A binder at this site on the Bacillota tail terminator had to cover nonpolar side chains on a set of β-strands, fit between proline-rich loops, and accommodate the acidic and basic residues around them. Burying nonpolar surface generally favors association, but taking water away from a charge is costly unless a partner replaces it.

Target sequence: MITPVLLVDELRDFIEPIVQNYWLETNMGTSKPPQVITGYLPPKDPTKEDPDFPFVIVRLSDGTDEQDGATITVHIIVGAYSRDSQQGWKDVANVIQRIWTELFKRRTIGNKFRVEYPMKFEIPEDQPYPHWVGIMTTTWTVAHPVLEPALEGIDYE

Starting minibinder, 91 residues: MKEELLKELEELKNSDNANFDMAKKLIKKFLDALEESGDDDPETVRMKKILVPYFVFFLVEETINPGKIDEEEEKRITKEAIEQLIELLRQ

Predicted structure:
Amino acid sequence: MITPVLLVDELRDFIEPIVQNYWLETNMGTSKPPQVITGYLPPKDPTKEDPDFPFVIVRLSDGTDEQDGATITVHIIVGAYSRDSQQGWKDVANVIQRIWTELFKRRTIGNKFRVEYPMKFEIPEDQPYPHWVGIMTTTWTVAHPVLEPALEGIDYE
Amino acid sequence: MKEELLKELEELKNSDNANFDMAKKLIKKFLDALEESGDDDPETVRMKKILVPYFVFFLVEETINPGKIDEEEEKRITKEAIEQLIELLRQ
């Protein structure tokens, strides 16, 4: 049973605490951690709906369900606001690098989903200054029950 | 500036060649003009609030979808997003 929506929700919940220490500029002269949401761009009414910058959007792209498992592609889109034309891209890059590091350490989230290599990120040249955007592309498989404890010992029945 | 944007968006919506790159570049042109104007009036603020997410949408789609979808599907997605953008701008 494959539930790609569940992966997106679990990934949002995994990322939110990771980015809580990143206080990034807003267009109102304040700072806050990136808002982490699931969803799709563009929002129906951007004047009333999130996301405001800074944000992290977890977006389902596609998936396949095969006899031996499923593969799911999820994009993680990071947005930041900065009038520093020289270093504004770093705000996005630093968040991406942190998310990448934590995913690579954990590998499995929600006891079900395993991130696979390669992970890819892009920070396109064509940025909407003073807004900055980066995109991570991640590939996931449904983790089969982990037998590591059973493999180390005897399965008692 | 809104009238000019709406005119170009209508032309793109009706184009046989609409794609992510064209939409992205069109929106970028107007975002750059709005940013250069330095105007802080409510209409300019509202236009930026509407345009930035649509620019981000087309930027993301262009970045992740080379070769993943065919030209007719890309055209359909582009036109649907442009239609929504036009409706928001006219409010």

All structures and effects on binding were computational predictions, not measurements, with each outcome based on how a structure prediction model rated the interface.

The starting design laid helix 3 across the site. Binder V56, L59, V60 and T63 covered a strand patch comprising target I77, V133 and I135. Binder F55 lay along the target's D126–P128 loop, and binder Y54 and F57 met target P42. Salt bridges joined binder K24, E35 and E61 to target D126, R83 and R59, respectively. Each mutant was made from the best design so far, called the baseline, and all mutations were in the binder.

The first mutant combined R46L, Y54F, F55D and K68M, and the modelled interaction got weaker. Binder F55 had spanned target D126, Q127 and P128, whereas aspartate reached only P128. Placing a carboxylate near the acidic D126 in exchange for a broad ring was a plausible cause, though it was not tested alone. Binder L59 also lost target V133, while the new L46 picked up target T47. The baseline stayed.

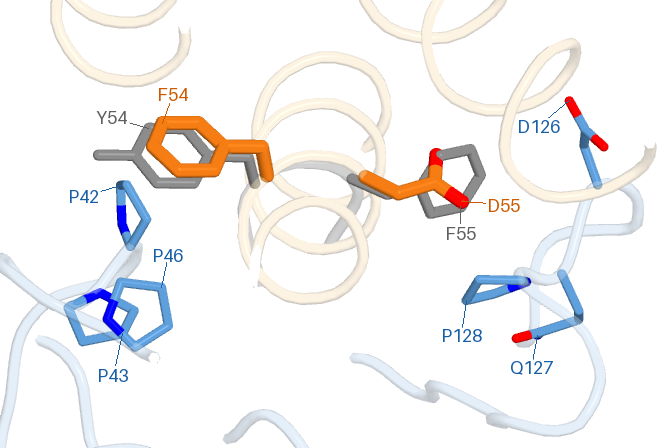
F55D and Y54F near target P42 and D126–P128, with old side chains in gray, new ones in orange and target residues in blue. Only one of the repeated predictions is pictured each time, with dashes for its possible hydrogen bonds; only those that persist from model to model count as bonds in the text.

Pairing Y54F with L59M left predicted binding about the same. The ring at binder position 54 rested on target P42 with or without its hydroxyl, suggesting that this group contributed little. Methionine kept the leucine's contacts with target P124 and V133 and extended to Q127. Neither mutation was retained.

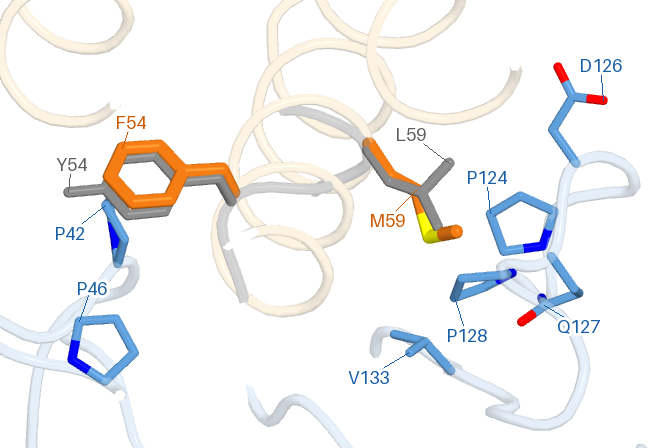
L59M and Y54F with target P42, P124, Q127 and V133.

With K28T, P53F, I64L and K68L, the binder was about as likely to bind, by the model, and the baseline was unchanged. The new phenylalanine spread over target P43, P51, D52, F53 and F55, and binder L64 added target I135. However, threonine gave up the hydrogen bond from binder K28 to the backbone of target Q127, and binder E35 lost its salt bridge to target R83. Gains and losses may have cancelled.

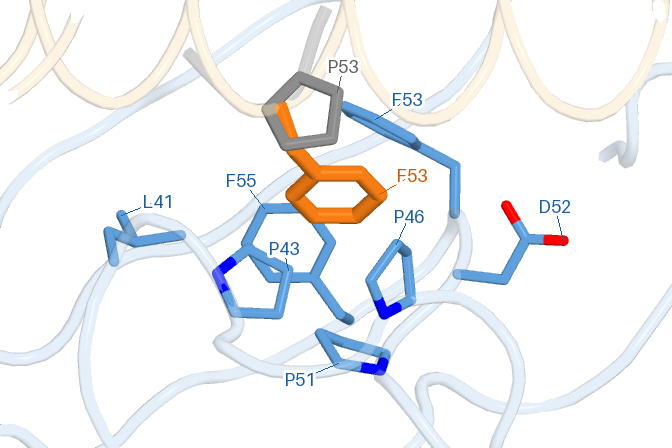
P53F among target P43, P51, D52, F53 and F55.

I50Y and P53M together made the modelled interaction stronger. Binder position 50 only grazed target P46 and T47, before and after. At position 53, contact moved from target P43 and P46 to L41 and P42. A flexible, nonpolar methionine may suit that surface, and replacing proline restores a backbone NH that can support a helix, but the two mutations were not separated. Both entered the baseline.

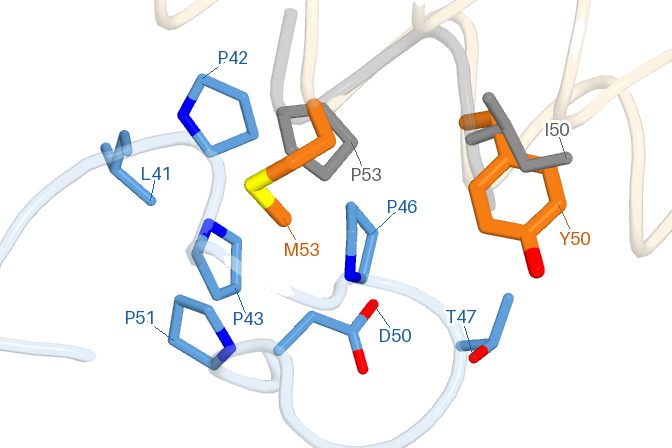
P53M and I50Y beside target L41, P42, P46 and T47.

A mutant carrying N19S and L59M showed no real change in predicted binding and was set aside. Binder position 19 sat in a loop with no lasting hold on the target. Methionine again added target Q127 to the contacts of position 59, while the salt bridge between binder K24 and target D126 disappeared.

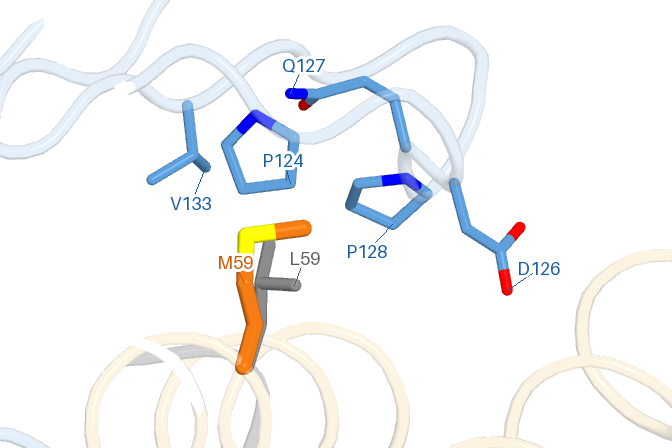
L59M with target P124, Q127 and V133.

After M53Y and L59I, the model rated the binder less likely to bind, so the baseline stood. Tyrosine kept target L41 and P42, added D50 and F53, and hydrogen-bonded to the backbone of P51. Isoleucine, which branches closer to the backbone than leucine, held target P124 but lost V133, and binder F57 came away from target P42. The lost nonpolar packing may have mattered more than the tyrosine's additions.

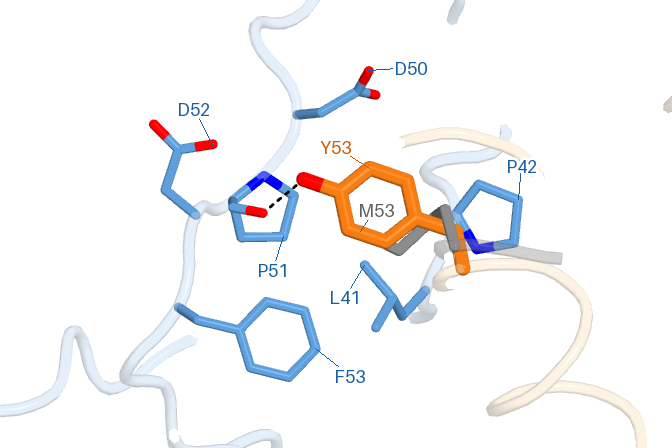
M53Y among target L41, P42, D50, P51 and F53.

M53K with F57M made little difference to the modelled interaction. Lysine traded target L41 for a salt bridge with D50 while still lying against P42, as its long hydrocarbon stem and charged tip allow. Methionine at binder position 57 covered target L41 and P42, as phenylalanine had. This edge of the site appeared to accept more than one chemistry, but the pair was not kept.

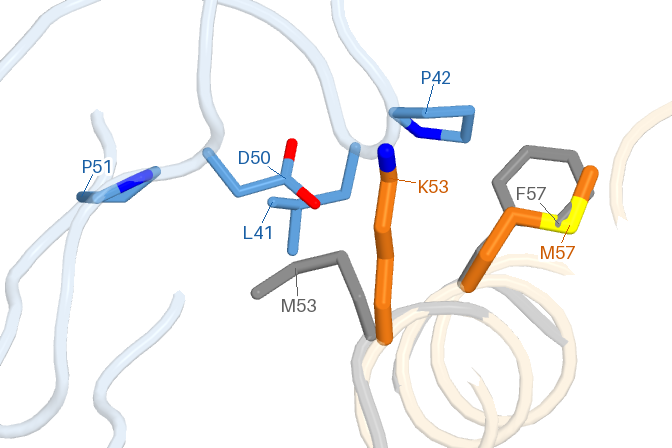
M53K and F57M near target L41, P42 and D50.

The combination of D41S, L59M, T63V and P66K was more likely to bind, by the model. Binder K66 formed a salt bridge from its loop to target E122, where proline had made no persistent contact. Valine met target E122 and I135 as threonine had, with a methyl in place of the hydroxyl, and binder M59 now spanned target P124, Q127, V133 and I135. Binder S41 stayed off the interface, I64 gained target R59, and K24 lost its bridge to target D126.

Earlier mutants containing L59M had been neutral, so the gain probably needed its companions, perhaps the new charge pair or the more nonpolar cover over target I135. All four mutations were carried forward. In this baseline, binder K68 also paired with target D62, and binder M53 lay against target L41 and D50.

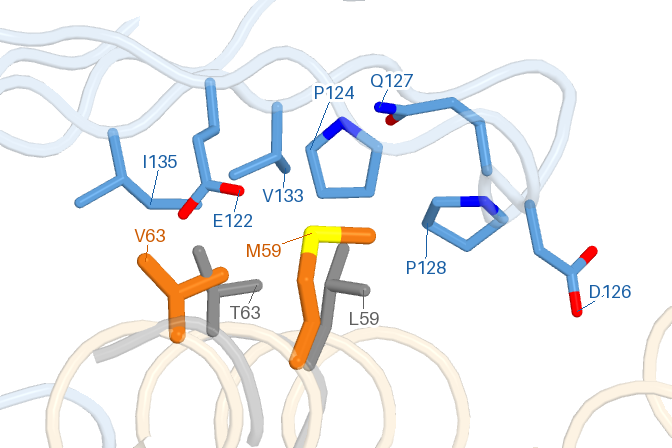
L59M and T63V with target E122, P124, Q127, V133 and I135.

Predicted binding held steady with K13R and M22L. These positions, in binder helices 1 and 2, had no stable contact with the target in either form. Both exchanges also preserved the general character of the side chain, and neither was adopted.

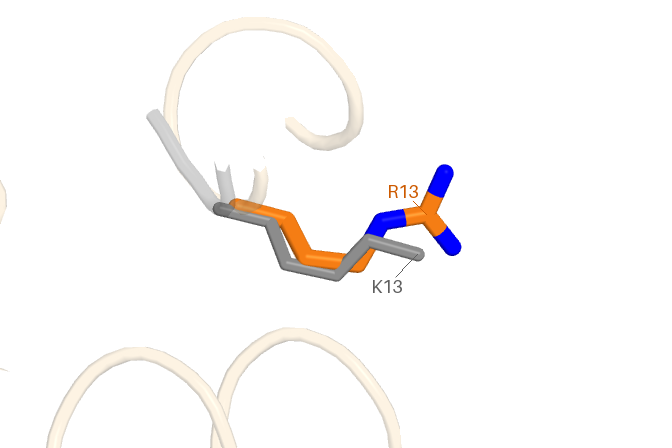
K13R on the binder, with no target residue near enough to be drawn.

Introducing V52Q, Y54I, F55H and E61D made the modelled interaction much weaker. Polar glutamine retained target H131 but lost the valine's contact with target F53. Histidine at binder position 55 touched only target P128, echoing the earlier aspartate. Binder I54 still met target P42 and binder D61 still paired with target R59, yet the binder shifted on the target and its E35 parted from target R83. Reduced packing at positions 52 and 55 may have unseated the helix. The mutant was dropped.

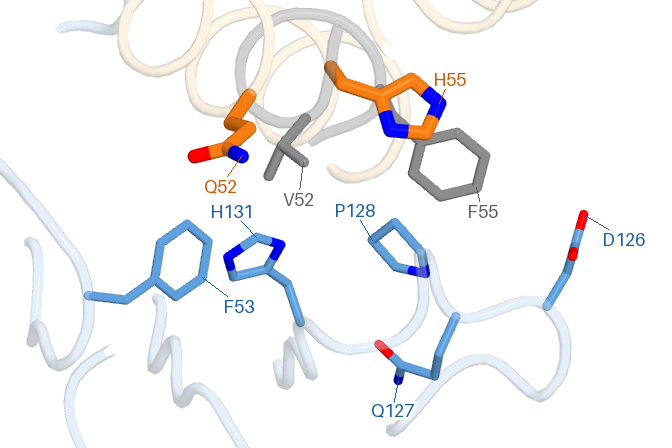
F55H and V52Q near target F53, D126–P128 and H131.

The mutant with K28H, E35R, E61Q and I64Y was far less likely to bind, by the model, and was discarded. Binder positions 35 and 61 lost their salt bridges to target R83 and R59, and tyrosine kept target H75 without the isoleucine's contact with R59. New hydrogen bonds ran from binder H28 to target D126 and from binder R35 to the backbone of target Y129. These apparently could not make up for depriving the target's arginines of their acidic partners.

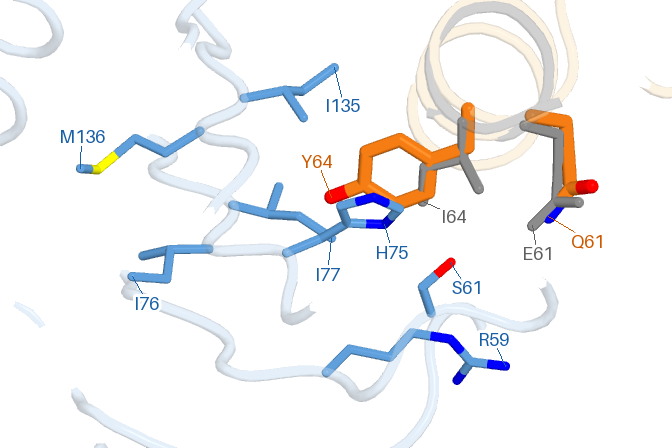
I64Y and E61Q with target R59, H75 and I77.

I64L plus K68N weakened the modelled interaction, leaving the baseline in place. Leucine held target H75 but lost R59, and the short, neutral asparagine gave up the salt bridge to target D62. An earlier mutant containing I64L and K68L had been neutral, but its baseline had neither of those interactions to lose. The cost of a mutation therefore seemed to depend on the design that received it.

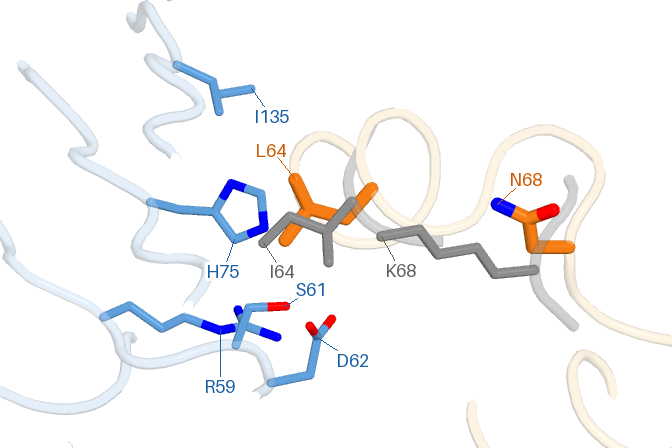
I64L and K68N beside target R59, D62 and H75.

When K28H, V52W, Y54I and V60W were combined, predicted binding became much weaker. Binder W52 touched target D52, F53, F55 and H131, and W60 reached beyond target I77 and I135 to R59 and H75. Meanwhile binder M53, F55 and F57 lost target D50, D126 and P42, respectively. The bulky indoles may have disturbed the fit of their neighbors, although the other mutations could share responsibility. None was kept.

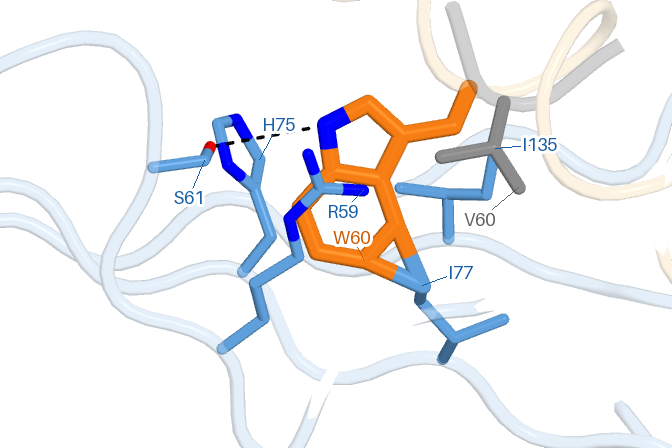
V60W among target R59, H75, I77 and I135.

By the model, K28R, E61M, V63I and I64T left the binder less likely to bind. Arginine gained a salt bridge to target D126 and a hydrogen bond to the backbone of Q127. Methionine, however, merely brushed target R59 where glutamate had paired with it, and threonine lost R59 too. Binder positions 59 and 63 both let go of target I135. Poorer engagement of target R59 and I135 was a likely explanation, and the baseline remained.

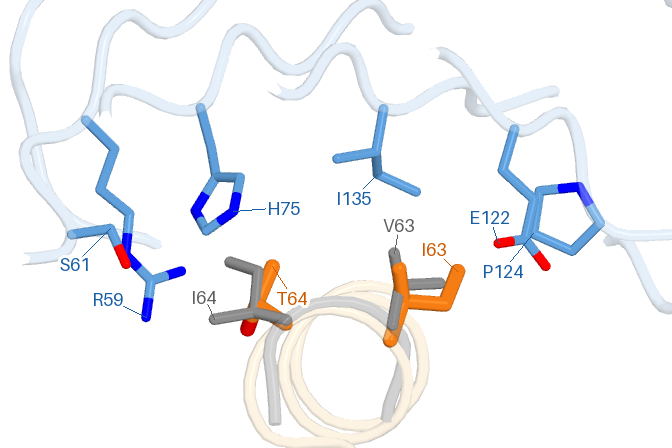
V63I and I64T with target R59, H75, E122, P124 and I135.

M53A, F55Y, M59L and V63I gave a weaker modelled interaction and were not retained. Tyrosine added hydrogen bonds to target D126 and stayed on P128, but no longer lay against Q127. Alanine lost target L41, and leucine kept only target P124, giving up Q127, V133 and I135. Binder I63 added target P124. The new polar contacts may have been poor compensation for the lost packing.

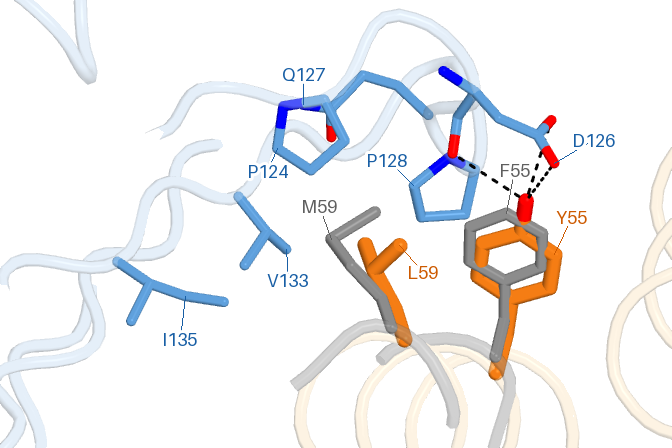
M59L and F55Y near target P124, D126–P128, V133 and I135.

L26V and M47I left the modelled interaction essentially unchanged. Neither position, in binder helices 2 and 3, engaged the target consistently before or after. Elsewhere, binder L31 met target P128 and binder K49 paired with target D52, without evident benefit, so the baseline was kept.

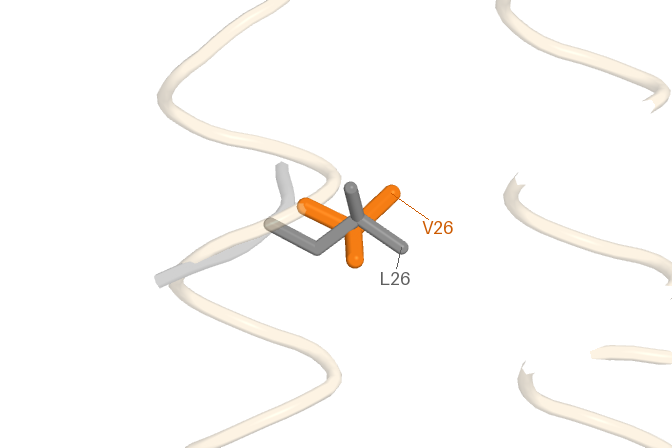
L26V on the binder, with no target residue within drawing distance.

The best design overall carried D41S, I50Y, P53M, L59M, T63V and P66K. It was more likely to bind than the starting design, by the model, and its interface was predicted with confidence.

Final sequence: MKEELLKELEELKNSDNANFDMAKKLIKKFLDALEESGDDSPETVRMKKYLVMYFVFFMVEEVINKGKIDEEEEKRITKEAIEQLIELLRQ

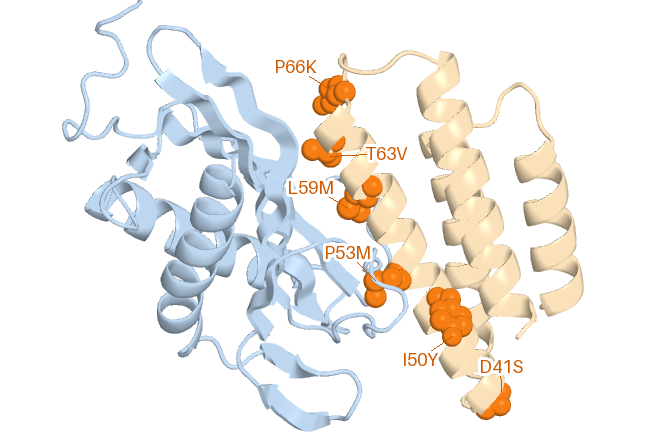
The whole final complex, with the target in pale blue, the binder in pale orange and side chains that differ from the start as orange spheres.

The predictions favored a largely nonpolar face on binder helix 3, with side chains of moderate size over the strands. Binder V56, M59, V60 and V63 covered the patch of target I77, V133 and I135. Binder V52 met target F53 and H131, binder I64 met target R59 and H75, and binder F55 supplied a ring for the target's D126–P128 loop. Near target L41 and P42, the favored design had M53, Y54 and F57, though these binder positions appeared more tolerant. Around this core, the model preferred complementary charges: acids at binder 35 and 61 for target R83 and R59, and lysines at binder 66 and 68 for target E122 and D62.

The changes to avoid were inferred from combined mutations. They included tryptophans at binder 52 and 60, more polar replacements at 52 and 55, anything that drew position 59 off target V133, and removal of the partners of target R59 or D62. In these predictions, extra contacts were no substitute for keeping the existing packing and charge pairs intact.